User: The target is the carboxypeptidase regulatory-like domain-containing protein from Bythopirellula.

Target sequence: MVAAILTASCGGCGSSDRSVVTGHVIRADGSPLALARVIAVSSDGDKTAYASTDTDGSYEITLGSEARGIPPGTYSVYLIEDRGVEEGKMKRTIAKKYTDPNTSGLSIDVVAGESKVFDITTDPP

Starting binder: SEEEALEKFEKSLEKVRKEILKNPKDPKKKAEKLAEEFKEELKDPKIKALILQEAIKFLYSLEDYEEFKKSKEKLLAMKRVMYYLIDIILKLN

Computed backbone of the complex, before any changes:
Amino acid sequence: MVAAILTASCGGCGSSDRSVVTGHVIRADGSPLALARVIAVSSDGDKTAYASTDTDGSYEITLGSEARGIPPGTYSVYLIEDRGVEEGKMKRTIAKKYTDPNTSGLSIDVVAGESKVFDITTDPP
Amino acid sequence: SEEEALEKFEKSLEKVRKEILKNPKDPKKKAEKLAEEFKEELKDPKIKALILQEAIKFLYSLEDYEEFKKSKEKLLAMKRVMYYLIDIILKLN
């Protein structure tokens, strides 16, 4: 007597599964990477989440929707500096590897129901 | 296909770079025109992610161009095009 009961799962309910991901981005010298973008692309490539860092380097990643958090999964993370708004900030201040999800070395494993703090310390150029 | 979309995007970026080298004005309008040109491609999340990665690679390649080494004004204008474009793409979620 063995009954295999397949329960219908609401695993596709992304908004109920979402987890808040926050952190700080700082440079190796301790200075905050302010007004940058933190971009997280899911491993299957069909979700791109992002954040902008505040003046202290803090960020919270969203899918740009009204709901907080992002769905579970593995995300490759990459960064861009927001250097186009100030004339005196023409040179990159973080290593080039961070500008490509395939070279950044940064990833987040998002687990349903678990808030995550993901702090990033960047290498210099 | 993804490869065709990326090829088309690279060619459009080179065209805008040449436009900026001639006239470094209205970077926001140039970015909006680019985003509109690819509005259908950007509806596909996988193509959107690839285009975004390509845009960022292009942004960080700009300082290697000899024409931009000669003119900070033109370099800054092209960087502004790319930052506006990236922001538009990110907000299309």

Model: Every structure and binding outcome here comes from computation rather than experiment.

User: Does L76N/I86D hurt binding?

Model: Yes, predicted binding suffers badly, and no reliable complex emerges. In the parent sequence, these helix 5 residues rest on the target's Met90 and Ile80, respectively. Polar replacements probably suit those greasy partners poorly.

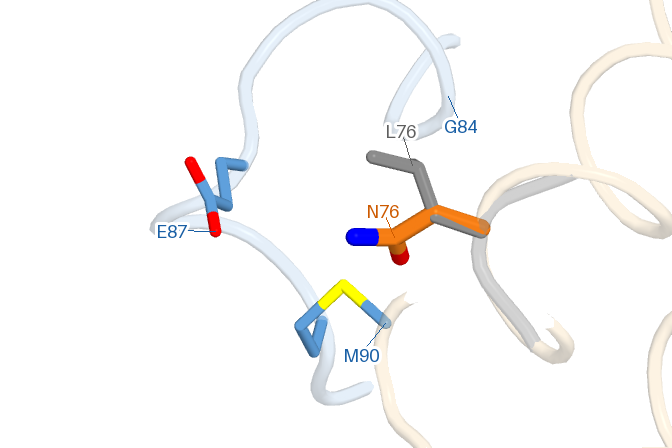
L76N overlaid on the parent pose near target Gly84, Glu87 and Met90, with the old side chain gray, the new orange and target residues blue. Only one of the repeated predictions is pictured each time, with dashes for its possible hydrogen bonds; some don't hold up in repeat predictions, and the text doesn't count them.

User: Would K72I/K79F make the binder better?

Model: Probably not; it looks unchanged. In helix 5, Ile72 settles against target Glu87 and Met90, while Phe79 trades a hydrogen bond to Met90's backbone for packing on target Arg83, Gly84 and Met90. Gains and losses may cancel, and the parent stays.

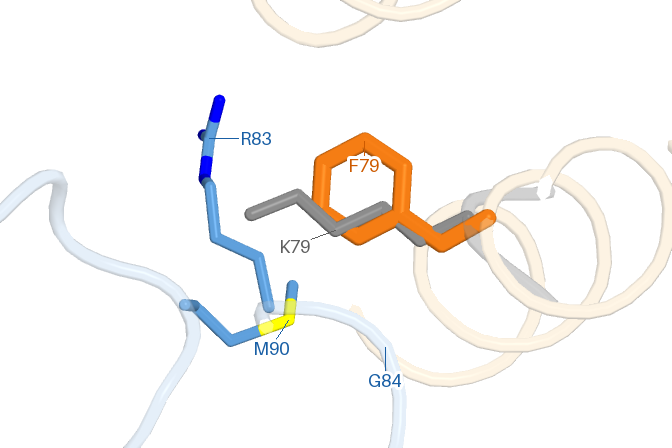
K79F with target Arg83, Gly84 and Met90.

User: Is P45M/A49Q predicted to be the better binder?

Model: No, it is predicted to be far worse. In helix 3, Met45 keeps proline's contact with target Asp46, and Gln49 reaches target Val41 and Thr48, which alanine only grazed. The binder loses packing on target Tyr78 and Arg37, so the larger residues may shift its seating.

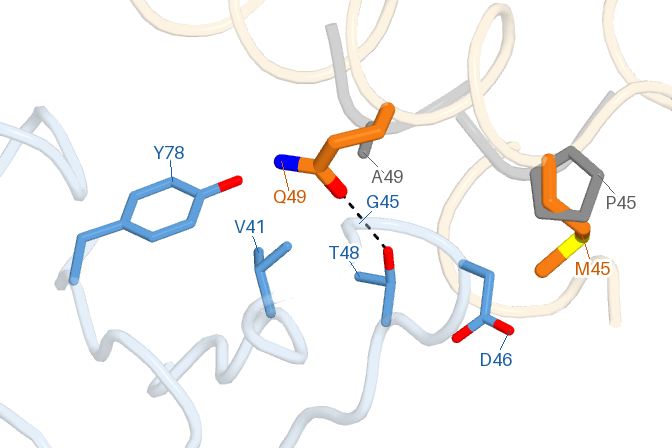
P45M/A49Q with target Val41, Gly45, Asp46, Thr48 and Tyr78.

User: What happens with K57I/R80H?

Model: Predicted binding drops sharply. Neither original residue holds a steady contact. Now Ile57 in helix 3 brushes target Thr99 and Asp100, and His80 in helix 5 meets target Val85. Binder Gln53 leaves target Tyr78, but the contacts hardly explain so large a fall.

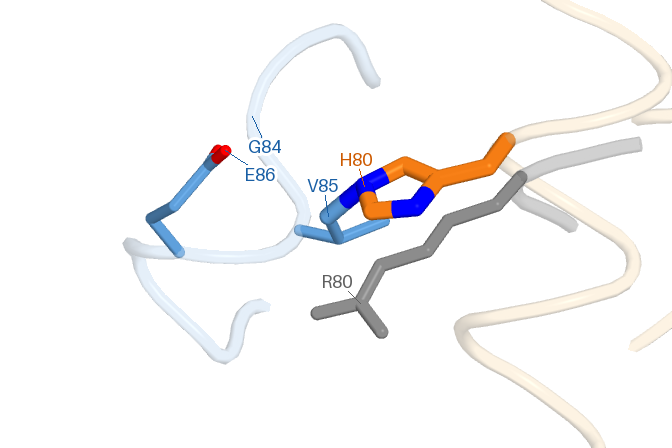
R80H with target Gly84, Val85 and Glu86.

User: How does K46R/Y83F stack up against the parent sequence?

Model: Ahead of it in the predictions, so this mutant becomes the parent. Arg46 in helix 3 replaces packing on target Asp46 with a hydrogen bond to target Asp44's backbone. Phe83 in helix 5 gives up tyrosine's bond to target Glu81's backbone and lies against target Ile80 and Asp82. A nonpolar ring may suit Ile80, though either mutation could be responsible.

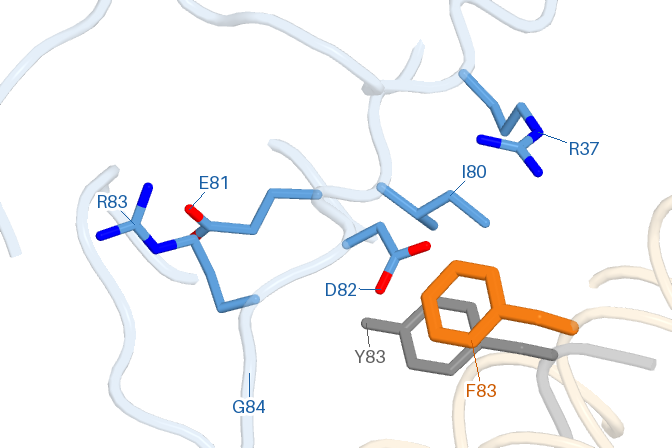
Y83F with target Arg37, Ile80, Glu81, Asp82, Arg83 and Gly84.

User: Does S1G/Q53E weaken binding?

Model: Yes, the predicted loss is large. Binder position 1 has no lasting contact either way. In helix 3, Gln53 packed on target Tyr78 and Pro101; glutamate keeps only Pro101 and puts a negative charge near target Asp100. Repulsion may contribute, but this pair doesn't isolate it.

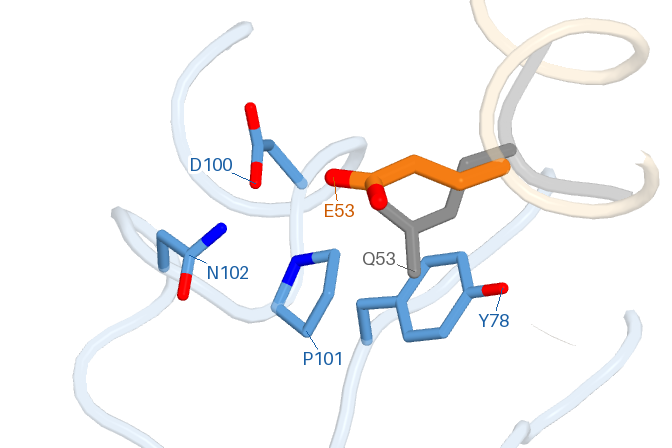
Q53E with target Tyr78, Asp100, Pro101 and Asn102.

User: Would P45Y/Q53I improve the binder?

Model: Probably not; it looks much worse, with no dependable pose. The mutations replace the binder residues touching target Asp46, Tyr78 and Pro101. Tyrosine is much bulkier than proline and isoleucine lacks glutamine's amide, so either could spoil the fit.

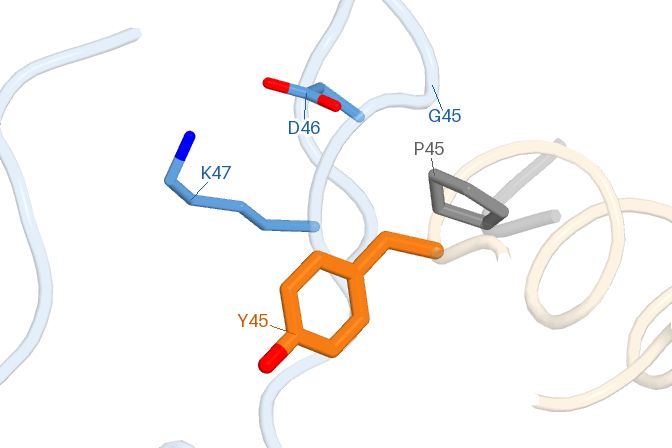
P45Y with target Gly45, Asp46 and Lys47.

User: Is R46K/F83K expected to bind better?

Model: No, far worse. Binder Lys46 loses the bond to target Asp44's backbone. Binder Lys83 forms a salt bridge with target Glu86 but abandons target Ile80 and Asp82. The new charge pair probably cannot replace the ring's packing.

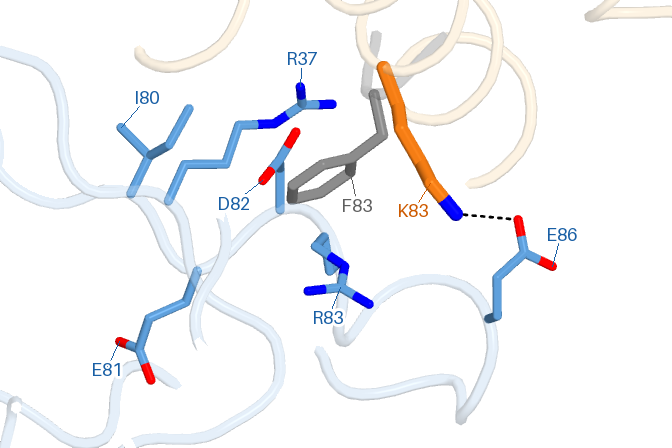
F83K with target Arg37, Ile80, Glu81, Asp82, Arg83 and Glu86.

User: What does P45Y/K72T do to binding?

Model: It falls steeply in the predictions, leaving no trustworthy pose. Binder Pro45 touched target Asp46, and binder Lys72 touched target Val85. All three mutants replacing Pro45 fare badly, suggesting that its compact, rigid ring matters, although each carries a second mutation.

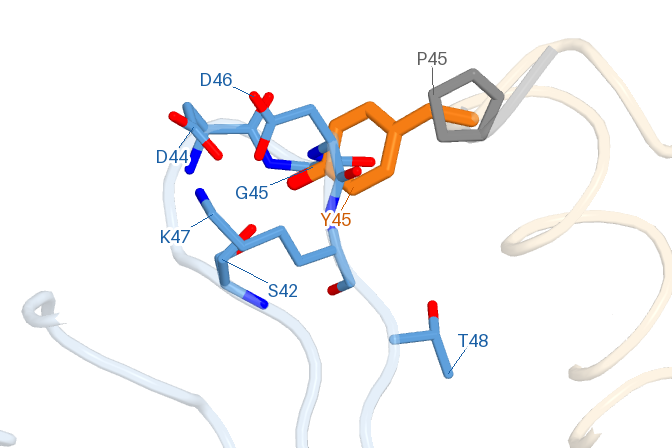
P45Y overlaid on the parent pose near target Ser42, Asp44, Gly45, Asp46, Lys47 and Thr48.

User: How does K69Y/I86F compare with the parent?

Model: Roughly level, as modelled, so the parent stays. Tyr69 in helix 4 only skims target Glu87 and Gly88, much as lysine skimmed Gly88. Binder Phe86 takes over isoleucine's contact with target Ile80, suggesting room for another hydrophobic shape.

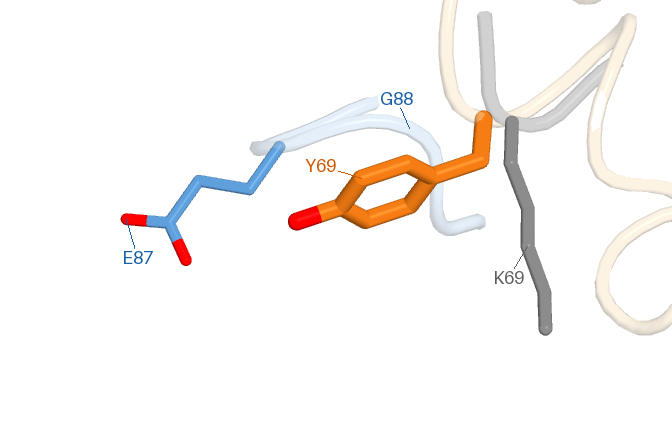
K69Y with target Glu87 and Gly88.

User: Does I56T/K79E hurt binding?

Model: No, it is predicted to help, and both mutations carry forward. Thr56 in helix 3 keeps isoleucine's packing on target Tyr78 and Ile80 and adds target Thr99. Binder position 79 switches its salt bridge from target Asp82 to target Arg83, which binder Glu63 now pairs with too. Acids suit that arginine, though threonine's share of the gain is unknown.

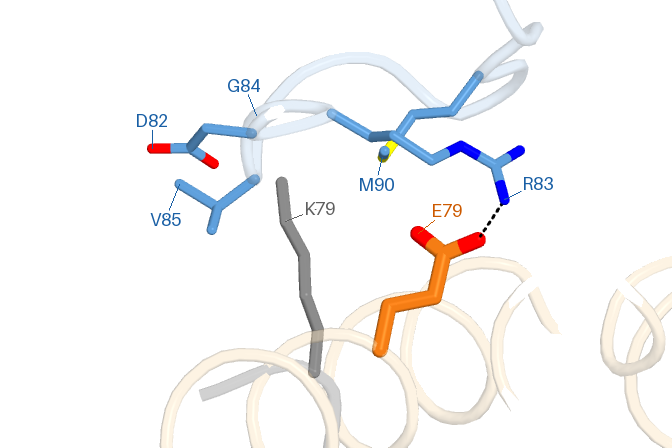
K79E with target Asp82, Arg83, Gly84, Val85 and Met90.

User: Would R46A/K72L make a better binder?

Model: Probably not; it looks worse. Binder Ala46 is too short to keep arginine's contacts with target Asp44 and Asp46. Binder Leu72 sits more firmly on target Gly88 than lysine did, but that apparently doesn't compensate.

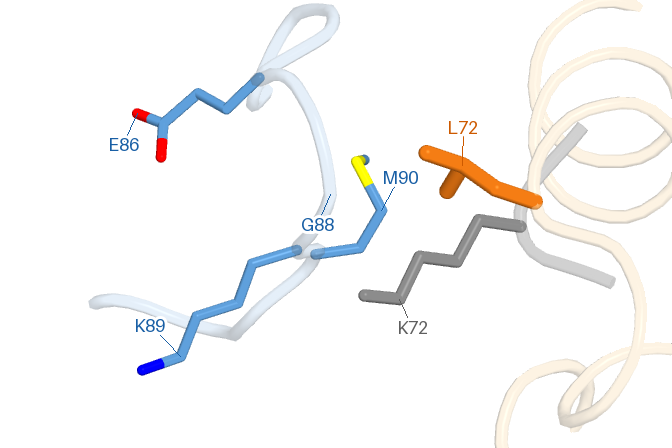
K72L with target Glu86, Gly88, Lys89 and Met90.

User: Is R80I/L90E predicted to bind better?

Model: No, it is predicted to be far worse, without a credible pose. In helix 5, Arg80 was paired with target Asp82, and Leu90 covered target Arg37, Ile39 and Tyr50. Losing the salt bridge or putting charge on that largely hydrophobic patch could each be costly.

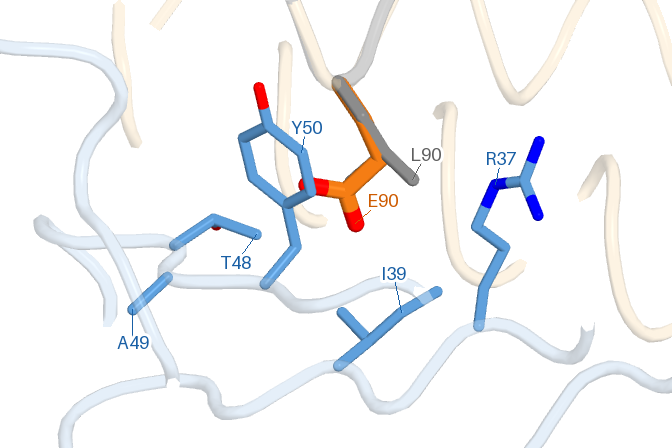
L90E overlaid on the parent pose near target Arg37, Ile39, Thr48, Ala49 and Tyr50.

User: What happens with Q53E/I86L?

Model: Predicted binding stays put, and so does the parent. Binder Leu86 preserves the packing on target Ile80. Binder Glu53 again leaves target Tyr78 and approaches target Asp100, so that arrangement is not always damaging. The contacts don't explain the difference from S1G/Q53E.

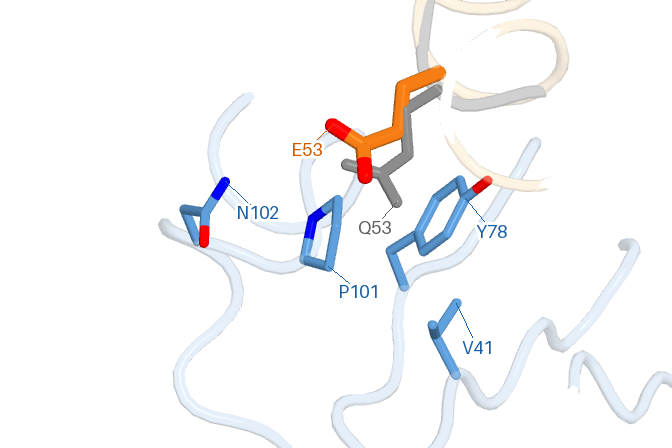
Q53E with target Val41, Tyr78, Pro101 and Asn102.

User: How does Y60K/K91R stack up?

Model: Far behind the parent, by prediction. Tyr60 in helix 3 bonded to target Glu81's backbone and lay against target Arg83, Arg92 and Thr99; lysine merely grazes Thr99. Arg91 in helix 5 also loosens lysine's contact with target Tyr50. Swapping a ring for a positive charge near two arginines seems the likelier problem.

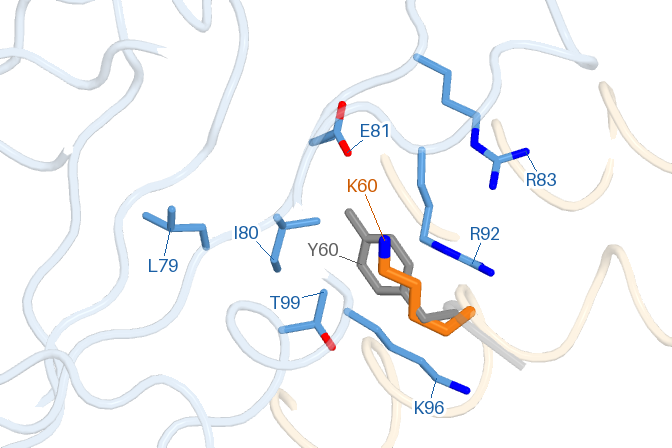
Y60K with target Leu79, Ile80, Glu81, Arg83, Arg92, Lys96 and Thr99.

User: Does E3K/R46K cost any binding?

Model: No, predicted binding improves, making this the parent sequence. Position 3 in helix 1 has no steady target contact before or after. Binder Lys46 rests on target Gly45 instead of Asp44 and Asp46. Target Arg83 gains a backbone hydrogen bond with binder Leu59 but loses its salt bridge to binder Glu79. These shifts leave the gain unexplained, though they suggest Phe83 was the costlier loss in R46K/F83K.

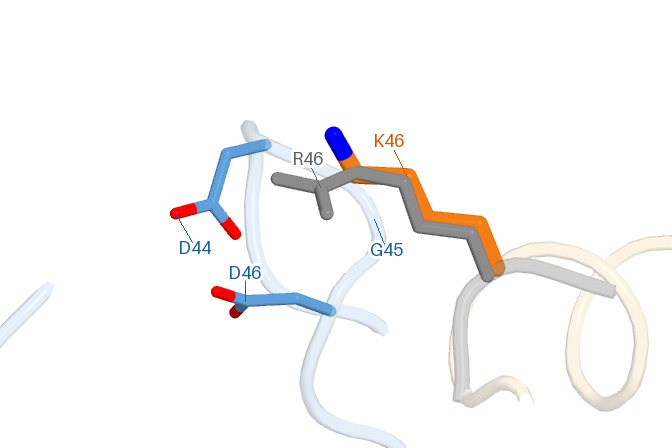
R46K with target Asp44, Gly45 and Asp46.

User: Would D87I/K91M improve binding?

Model: Probably not; it looks much worse. In helix 5, Ile87 still touches target Arg37 but cannot form aspartate's salt bridge, and Met91 loses lysine's contact with target Tyr50. Binder Tyr60 also loses contacts, so the disruption appears to spread.

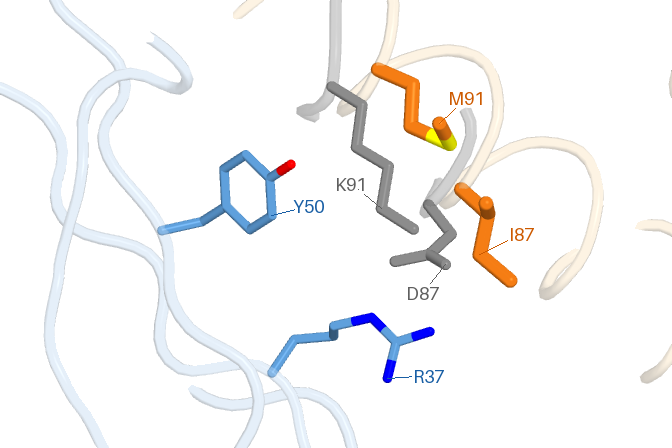
D87I/K91M with target Arg37 and Tyr50.

User: Which design comes out best overall?

Model: The one carrying E3K/I56T/K79E/Y83F, with position 46 back to lysine. It is predicted to bind far better than the start, with a confidently modelled interface.

Final binder: SEKEALEKFEKSLEKVRKEILKNPKDPKKKAEKLAEEFKEELKDPKIKALILQEATKFLYSLEDYEEFKKSKEKLLAMERVMFYLIDIILKLN

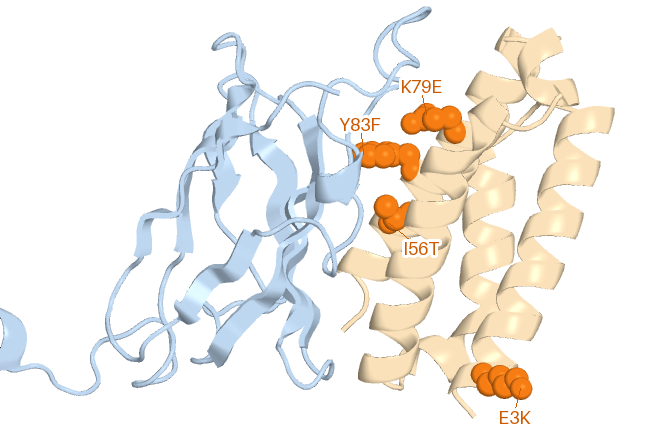
The final complex, with the target pale blue, the binder pale orange and side chains differing from the start as orange spheres.

User: What does this target want from a binder?

Model: The predictions favor hydrophobic packing bordered by matched charges, supplied by helices 3 and 5. Because the mutations come in pairs, individual preferences remain inferences.

Around target Ile80, they favor phenylalanine at binder position 83, isoleucine, leucine or phenylalanine at 86, and threonine at 56. Binder Leu90 covers target Ile39 and Tyr50, with binder Lys91 alongside, while binder Tyr60 bonds to target Glu81 and packs on target Arg83 and Arg92.

The favored charge pairs are binder Asp87 with target Arg37, binder Arg80 with target Asp82, and binder Glu63 with target Arg83. Near the target's Asp44 to Asp46 loop, the predictions favor Pro45 and a long, basic residue at 46. Binder positions 69, 72 and 79 look more tolerant.

They disfavor charges at binder positions 60, 83, 86 and 90, bulk at 45, and hydrophobic replacements for the salt-bridging Arg80 and Asp87.